# Designing a minibinder for a Paraburkholderia head decoration protein

A lone tryptophan sits on a strand in this site, with small loop residues to one side and a helix nearby. It belongs to our target, a head decoration protein from Paraburkholderia, and facing it is a 65-residue minibinder with two helices. All structures and outcomes here come from computer prediction, so real binding may differ.

Target sequence: MANPKVPPPELPPSDVSPPVQPAMANPQVTPLVEIWHDGGFLVSEANGHQSRDTIQLTGGVKVLAGTVLGLLTSGASAGSWAPLNPAAADGSELAGGVLCGARDVTFADRAAVAVTRSAEVNTSELVWPSTATPAQIATAIAQLQMHGILAR

Starting binder: SEDAGLSLEERFERAMERLREMLRSGEPPGSMSRRAFRRFIKGYRAAREVLIEEERRRRRRRRRQ

Each candidate adds mutations to the running best, initially the starting binder, and is compared with it.

## Along the two helices

We begin with p.Arg11Lys + p.Ala15Ser in the binder's first helix, where Arg11 rests on target Ala89 and Ala15 on target Thr73. If this pair goes ahead, the running best is predicted to remain the better binder. Ser15 hydrogen-bonds to Thr73, but Lys11 finds no steady partner, perhaps for lack of arginine's reach.

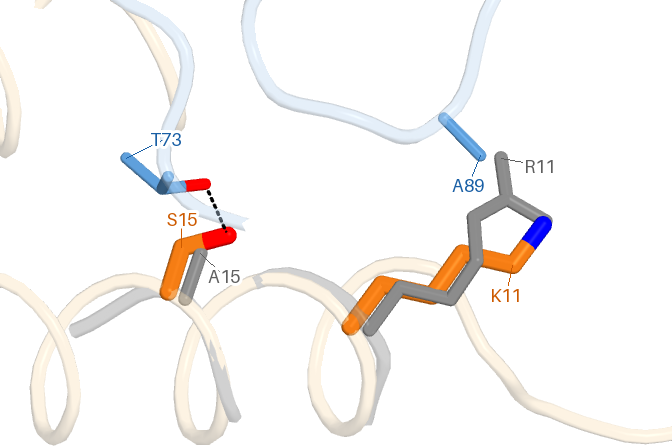
p.Arg11Lys + p.Ala15Ser near target Thr73 and Ala89, with old side chains gray, new ones orange and target residues blue. Only one of the repeated predictions is pictured each time, with dashes for its possible hydrogen bonds; only those that persist from model to model count as bonds in the text.

In p.Phe12Lys + p.Arg35Lys, the outgoing Phe12 lies against target Leu94, while Arg35 in the second helix has no lasting contact. As a result of these mutations, predicted affinity drops sharply. No reliable binding arrangement emerges; a charged lysine is probably a poor substitute for a hydrophobic ring.

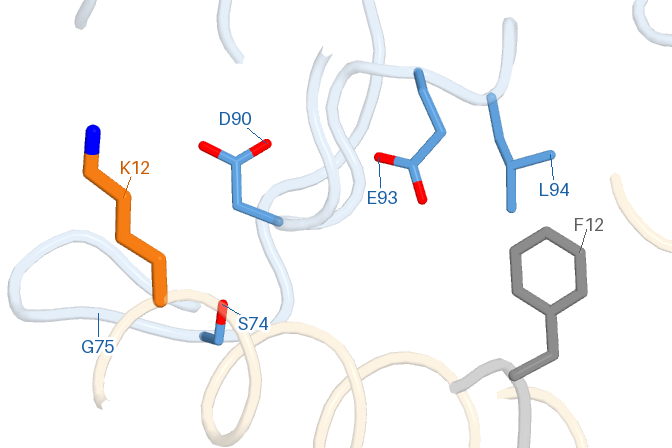
p.Phe12Lys overlaid on the earlier pose, near target Asp90, Glu93 and Leu94.

The pair p.Arg11Val + p.Arg39Phe replaces the arginines touching target Ala89 and Arg117. This variant is expected to bind less tightly than the running best. The binder docks differently, and neither new residue holds a contact. Removing the like charge beside Arg117 apparently does not compensate.

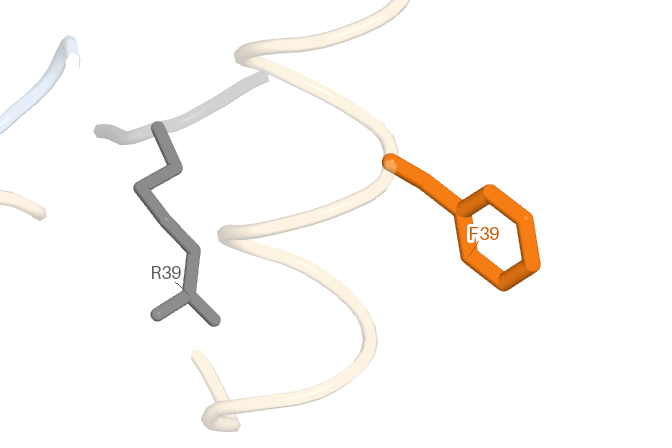
p.Arg39Phe, with the old binder overlaid on the new pose and no target residue close enough to draw.

Next, p.Ala15Tyr + p.Met22Val alters first-helix residues that meet target Thr73 and the Ala78–Gly79 stretch, respectively. The bottom line is much poorer predicted binding, with no convincing placement on the target. Tyrosine may be too bulky here, or valine too short.

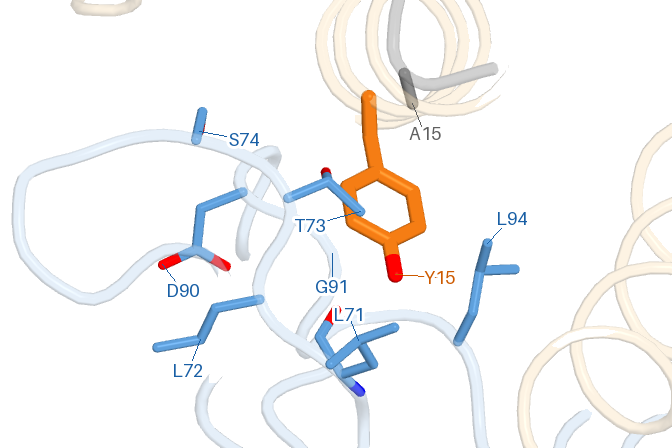
p.Ala15Tyr overlaid on the earlier pose, near target Thr73, Ser74 and Leu94.

With p.Glu2Pro + p.Val50Ile, we change a free N-terminal loop residue and a second-helix valine touching target Ala142, Gln143 and Met146. For this binder, the pair is predicted to help binding, and it becomes the running best. Ile50 sits against Ala142 and Gln143, binder Glu54 gains a hydrogen bond to target Thr139, and Pro2 makes no steady contact. The larger side chain may fit the target helix better, though proline could also contribute.

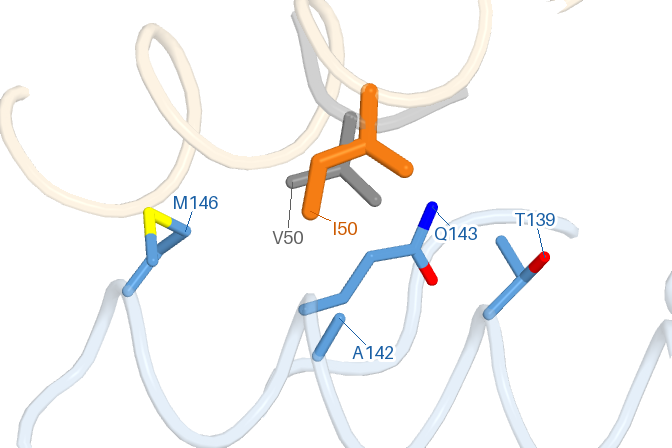
p.Val50Ile beside target Thr139, Ala142, Gln143 and Met146.

## Around target Leu94, Trp81 and Arg117

The candidate p.Phe12Lys + p.Ala36Asn swaps the ring on target Leu94 and a second-helix alanine that grazes target Asp53 and Arg117. If it goes ahead, the running best is predicted to be by far the better binder. The binder shifts, Lys12 lands on target Ala89, and Asn36 only skims the surface. Two large setbacks now share Lys12, making it the likelier cause.

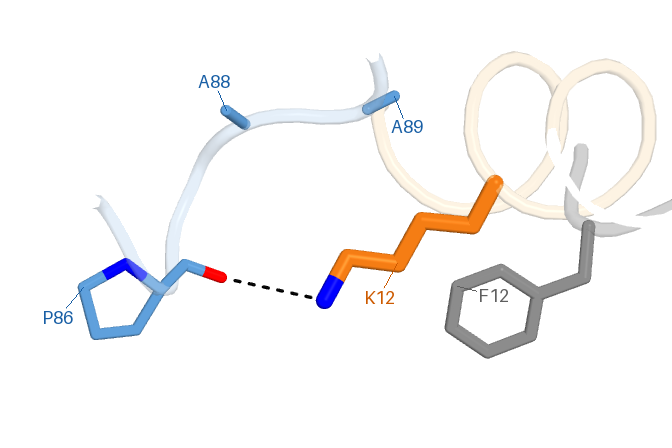
p.Phe12Lys near target Pro86, Ala88 and Ala89, with the old binder overlaid on the new pose.

Both halves of p.Phe40Asn + p.Glu54Pro fall in the second helix. Phe40 nestles among target Leu71, Trp81, Gly96 and His147, while Glu54 bonds to target Thr139. As a result of the swap, computed affinity falls steeply. The binder adopts another pose, with Asn40 bonding to the backbone of target Gln56 and Gly79 and Pro54 making no lasting contact. Asparagine probably cannot fill the hydrophobic pocket, and proline may disrupt the helix.

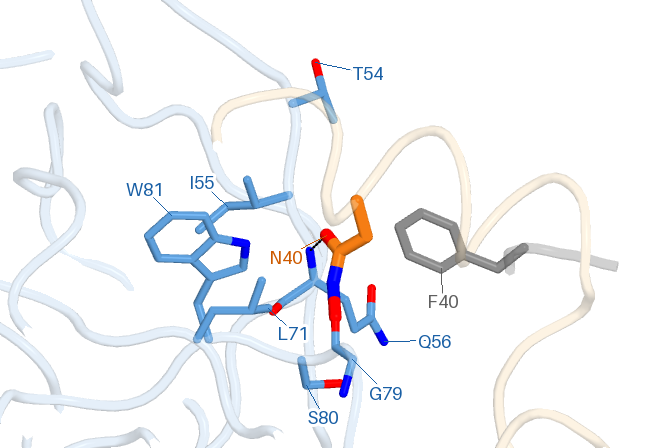
p.Phe40Asn near target Gln56, Gly79 and Trp81, with the old binder overlaid on the new pose.

In p.Arg39Lys + p.Glu54Lys, lysines replace the partners of target Arg117 and Thr139. This variant is expected to bind about as tightly as the running best, which stays in place. Lys39 loses its contact, and Lys54 touches Thr139 without a hydrogen bond, suggesting that neither original interaction is essential.

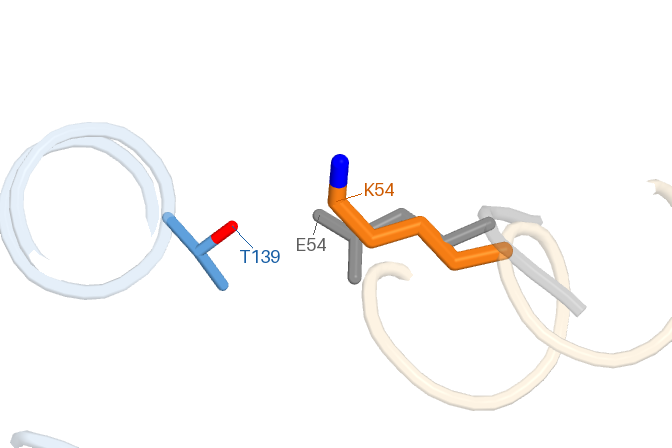
p.Glu54Lys beside target Thr139.

Then p.Phe12Leu + p.Ala36Gln revisits the ring on target Leu94 and the alanine near target Asp53 and Arg117. The bottom line is improved predicted binding, and both mutations carry forward. Gln36 reaches Arg117, and binder Arg48 forms a salt bridge with target Glu93. Glutamine plausibly adds reach without charge. Leu12 has no steady target contact, so its hydrophobicity may matter more for supporting the binder's fold.

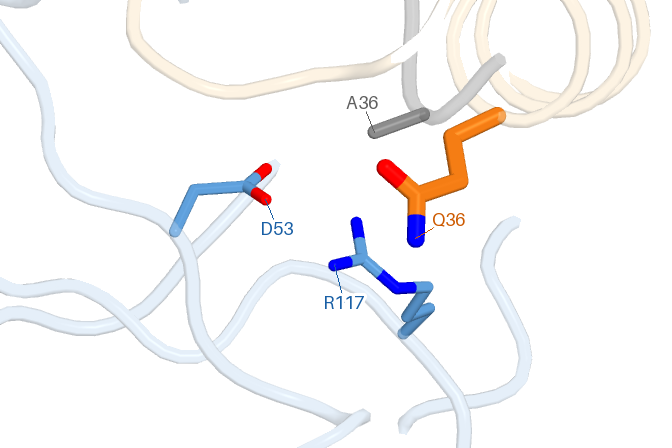
p.Ala36Gln beside target Asp53 and Arg117.

The pair p.Phe40Leu + p.Ala47Glu changes the ring against target Leu71, Trp81 and His147, plus an alanine whose backbone bonds to target Gln143. For this binder, it is predicted to hinder binding. The pose shifts and Leu40 loses His147, although Glu47 bonds to Gln143 and touches target Met146. Leucine may underfill the pocket, or glutamate may crowd the target helix.

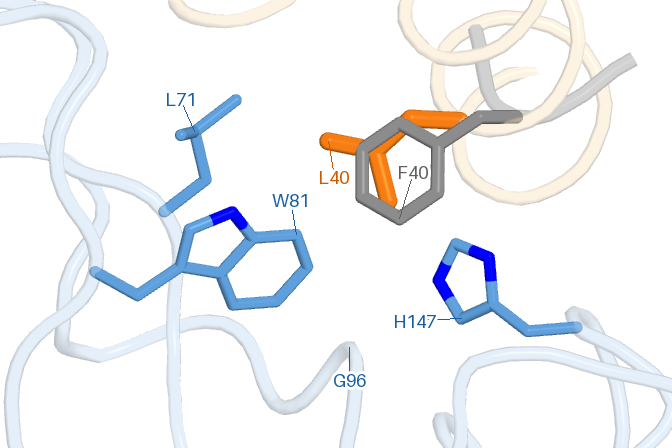
p.Phe40Leu among target Leu71, Trp81, Gly96 and His147.

With p.Gln36Arg + p.Phe40Tyr, we alter target Arg117's partner and the same pocket ring. If this goes ahead, the running best is predicted to be matched, and it keeps its place. Tyr40 retains the ring contacts and bonds to the backbone of target Gly96, so the pocket seems to accept either aromatic. Arg36 forms a salt bridge with target Asp53, possibly offset by repulsion from Arg117.

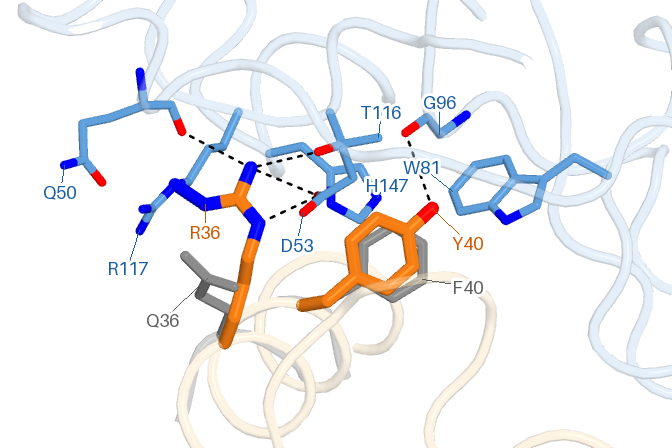
p.Gln36Arg + p.Phe40Tyr near target Asp53, Trp81, Gly96, Arg117 and His147.

## Around target Gln143 and Thr73

The mutations p.Arg48Ala + p.Leu51Ser shrink two second-helix residues that touch target Leu94, including the arginine paired with target Glu93. As a result, predicted affinity increases, giving a new running best. Ala48 still meets Leu94, Ser51 hydrogen-bonds to target Gln143, and binder Ala15 regains contact with target Thr73. Smaller side chains may let the binder settle closer, outweighing the lost salt bridge.

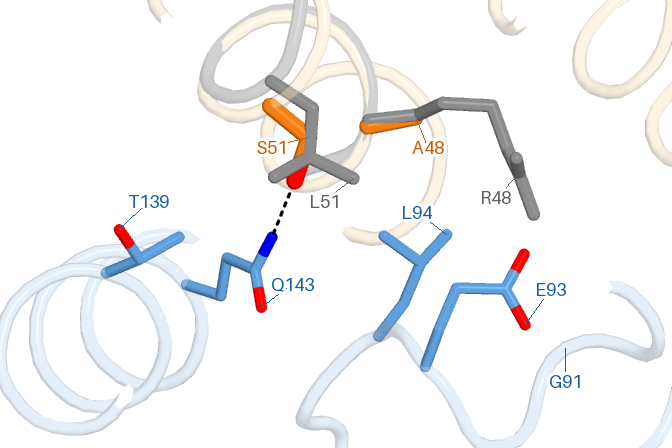
p.Arg48Ala + p.Leu51Ser near target Glu93, Leu94 and Gln143.

In p.Ala15Gly + p.Ser51Ala, the outgoing residues touch target Thr73 and bond to target Gln143, respectively. This variant is expected to bind about as tightly as the running best, which is retained. Both replacements only brush the target. Small size may therefore matter more at position 51 than the hydrogen bond.

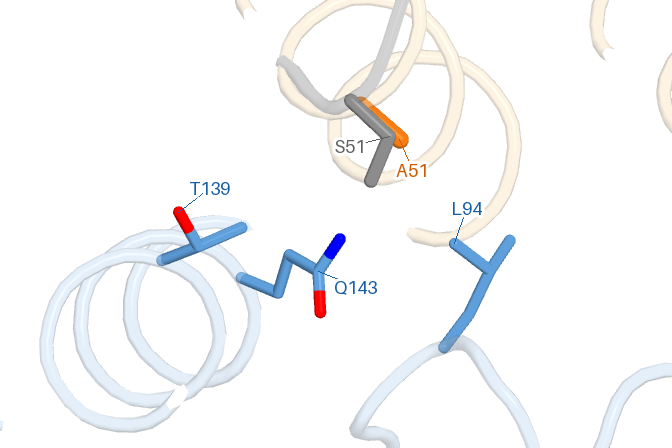
p.Ser51Ala near target Leu94, Thr139 and Gln143.

The combination p.Ala15Ser + p.Gln36Arg replaces the residues resting on target Thr73 and Arg117. The bottom line is poorer predicted binding. Ser15 bonds to Thr73, while Arg36 engages target Asp53 and Thr116 but crowds positive charge around Arg117. Ser15 has now featured in two weaker predictions, so a hydroxyl here may cost more in lost hydration than its bond repays.

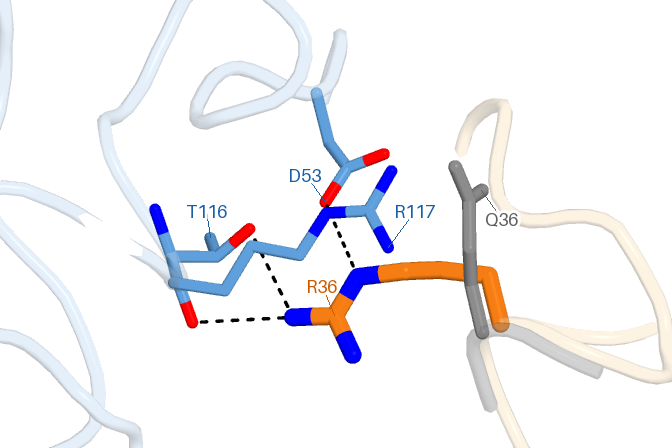
p.Gln36Arg beside target Asp53, Thr116 and Arg117.

Next, p.Asp3His + p.Leu19Tyr changes a loop residue skimming target Ser74 and Ala89, and a first-helix leucine on target Thr73. For this binder, the pair is predicted to hinder binding severely. Tyr19 touches target Leu71 and Thr73, His3 has no steady partner, and binder Ser1 lets go of Ala89. The ring may be too bulky, but these contacts do not fully explain so large a drop.

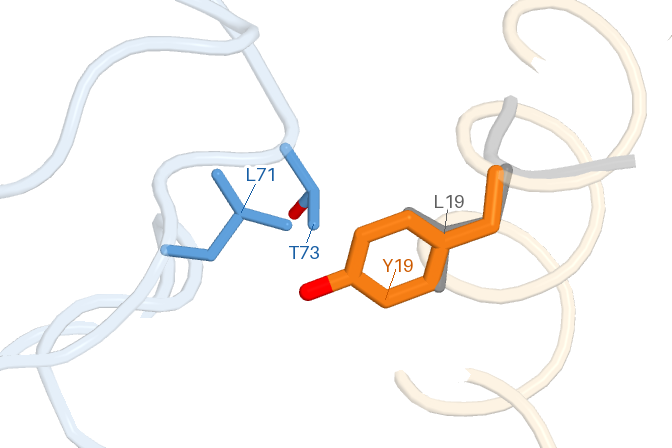
p.Leu19Tyr beside target Leu71 and Thr73.

## The binder's loops and the target helix

Before p.Ser31Glu + p.Ala47Ile, the connecting loop's Ser31 hydrogen-bonds to the backbone of target Thr54, and Ala47 lies against target Gln143 and Met146. If these mutations go ahead, the running best is predicted to remain far stronger. The variant finds no dependable pose. Both spots look snug, and either larger side chain could be responsible.

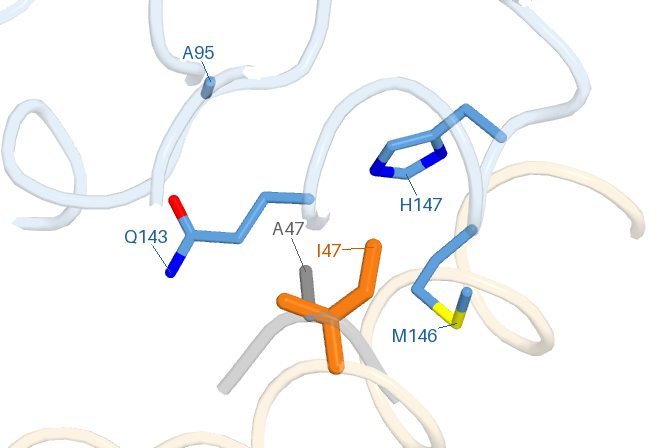
p.Ala47Ile overlaid on the earlier pose, near target Ala95, Gln143, Met146 and His147.

The candidate p.Ser1Leu + p.Ala47Gln replaces that same alanine and the serine bonded to the backbone of target Ala89. As a result, modelled affinity falls sharply. Leu1 loses its hold, while Gln47 bonds to target His147 and the backbone of target Ala95. Every enlargement at position 47 has accompanied weaker predictions, which suggests limited room, though none was tested alone.

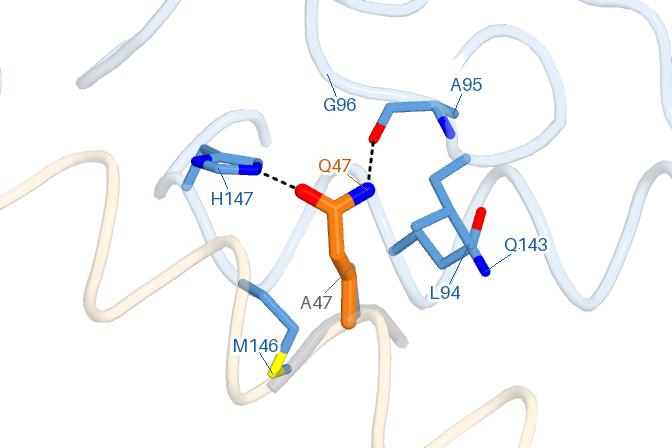
p.Ala47Gln among target Ala95, Gln143, Met146 and His147.

In p.Ala46Ile + p.Ile50Val, both original residues touch target Met146, with Ile50 also covering target Ala142 and Gln143. This variant is expected to bind less tightly than the running best. Ile46 still meets Met146, but Val50 keeps only Gln143, and binder Glu54 loses its bond to target Thr139. That mirrors the earlier valine-to-isoleucine change and points to a preference for isoleucine.

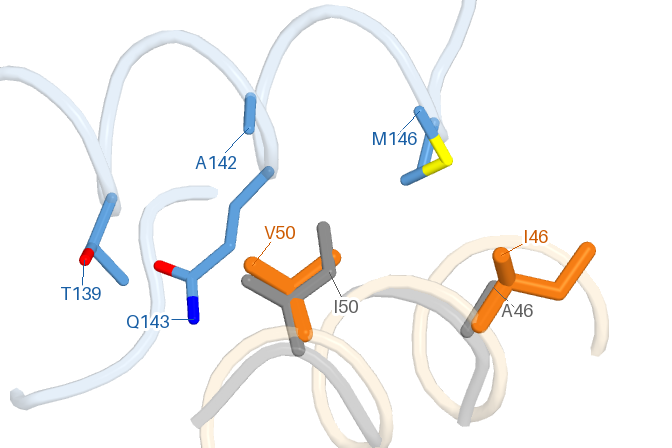
p.Ala46Ile + p.Ile50Val beside target Thr139, Ala142, Gln143 and Met146.

## What this target wants

The overall best carries p.Glu2Pro + p.Phe12Leu + p.Ala36Gln + p.Arg48Ala + p.Val50Ile + p.Leu51Ser. It is predicted to bind far better than the starting design, with a confidently modelled interface.

Final binder: SPDAGLSLEERLERAMERLREMLRSGEPPGSMSRRQFRRFIKGYRAAAEISIEEERRRRRRRRRQ

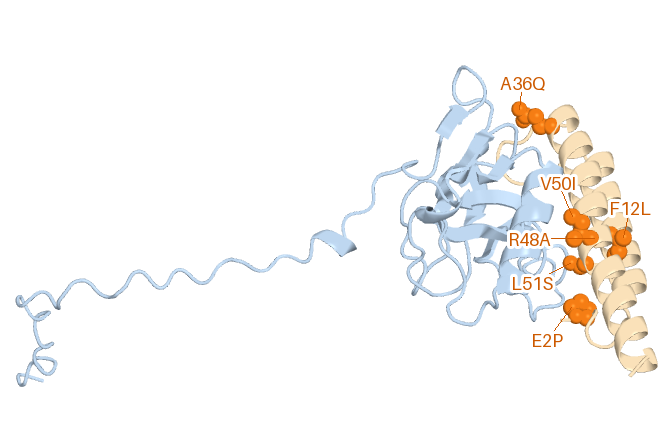
The final complex, with the target pale blue, the binder pale orange and side chains that differ from the start as orange spheres.

Because mutations came in pairs, preferences at single positions remain inferences. The predictions favor an aromatic ring at binder position 40, against target Leu71, Trp81 and His147. Along the target helix, they favor alanine at binder position 47 and isoleucine at 50, with small residues at 48 and 51 near target Leu94 and Gln143.

In the binder's first helix, they favor keeping Arg11, leucine at 12, alanine or glycine at 15, and Leu19, with Ala15 and Leu19 covering target Thr73. Neutral Gln36 suits target Arg117. Binder Tyr44, never varied, spans target Thr73 and Leu94, while binder Ser31 and Ser1 hold the target backbone at Thr54 and Ala89.

The predictions argue against lysine at binder position 12, bulk at 15, 19 or 47, and losing the ring at 40. Extra hydrogen bonds and salt bridges repeatedly bring no predicted gain, so a close fit appears to matter more.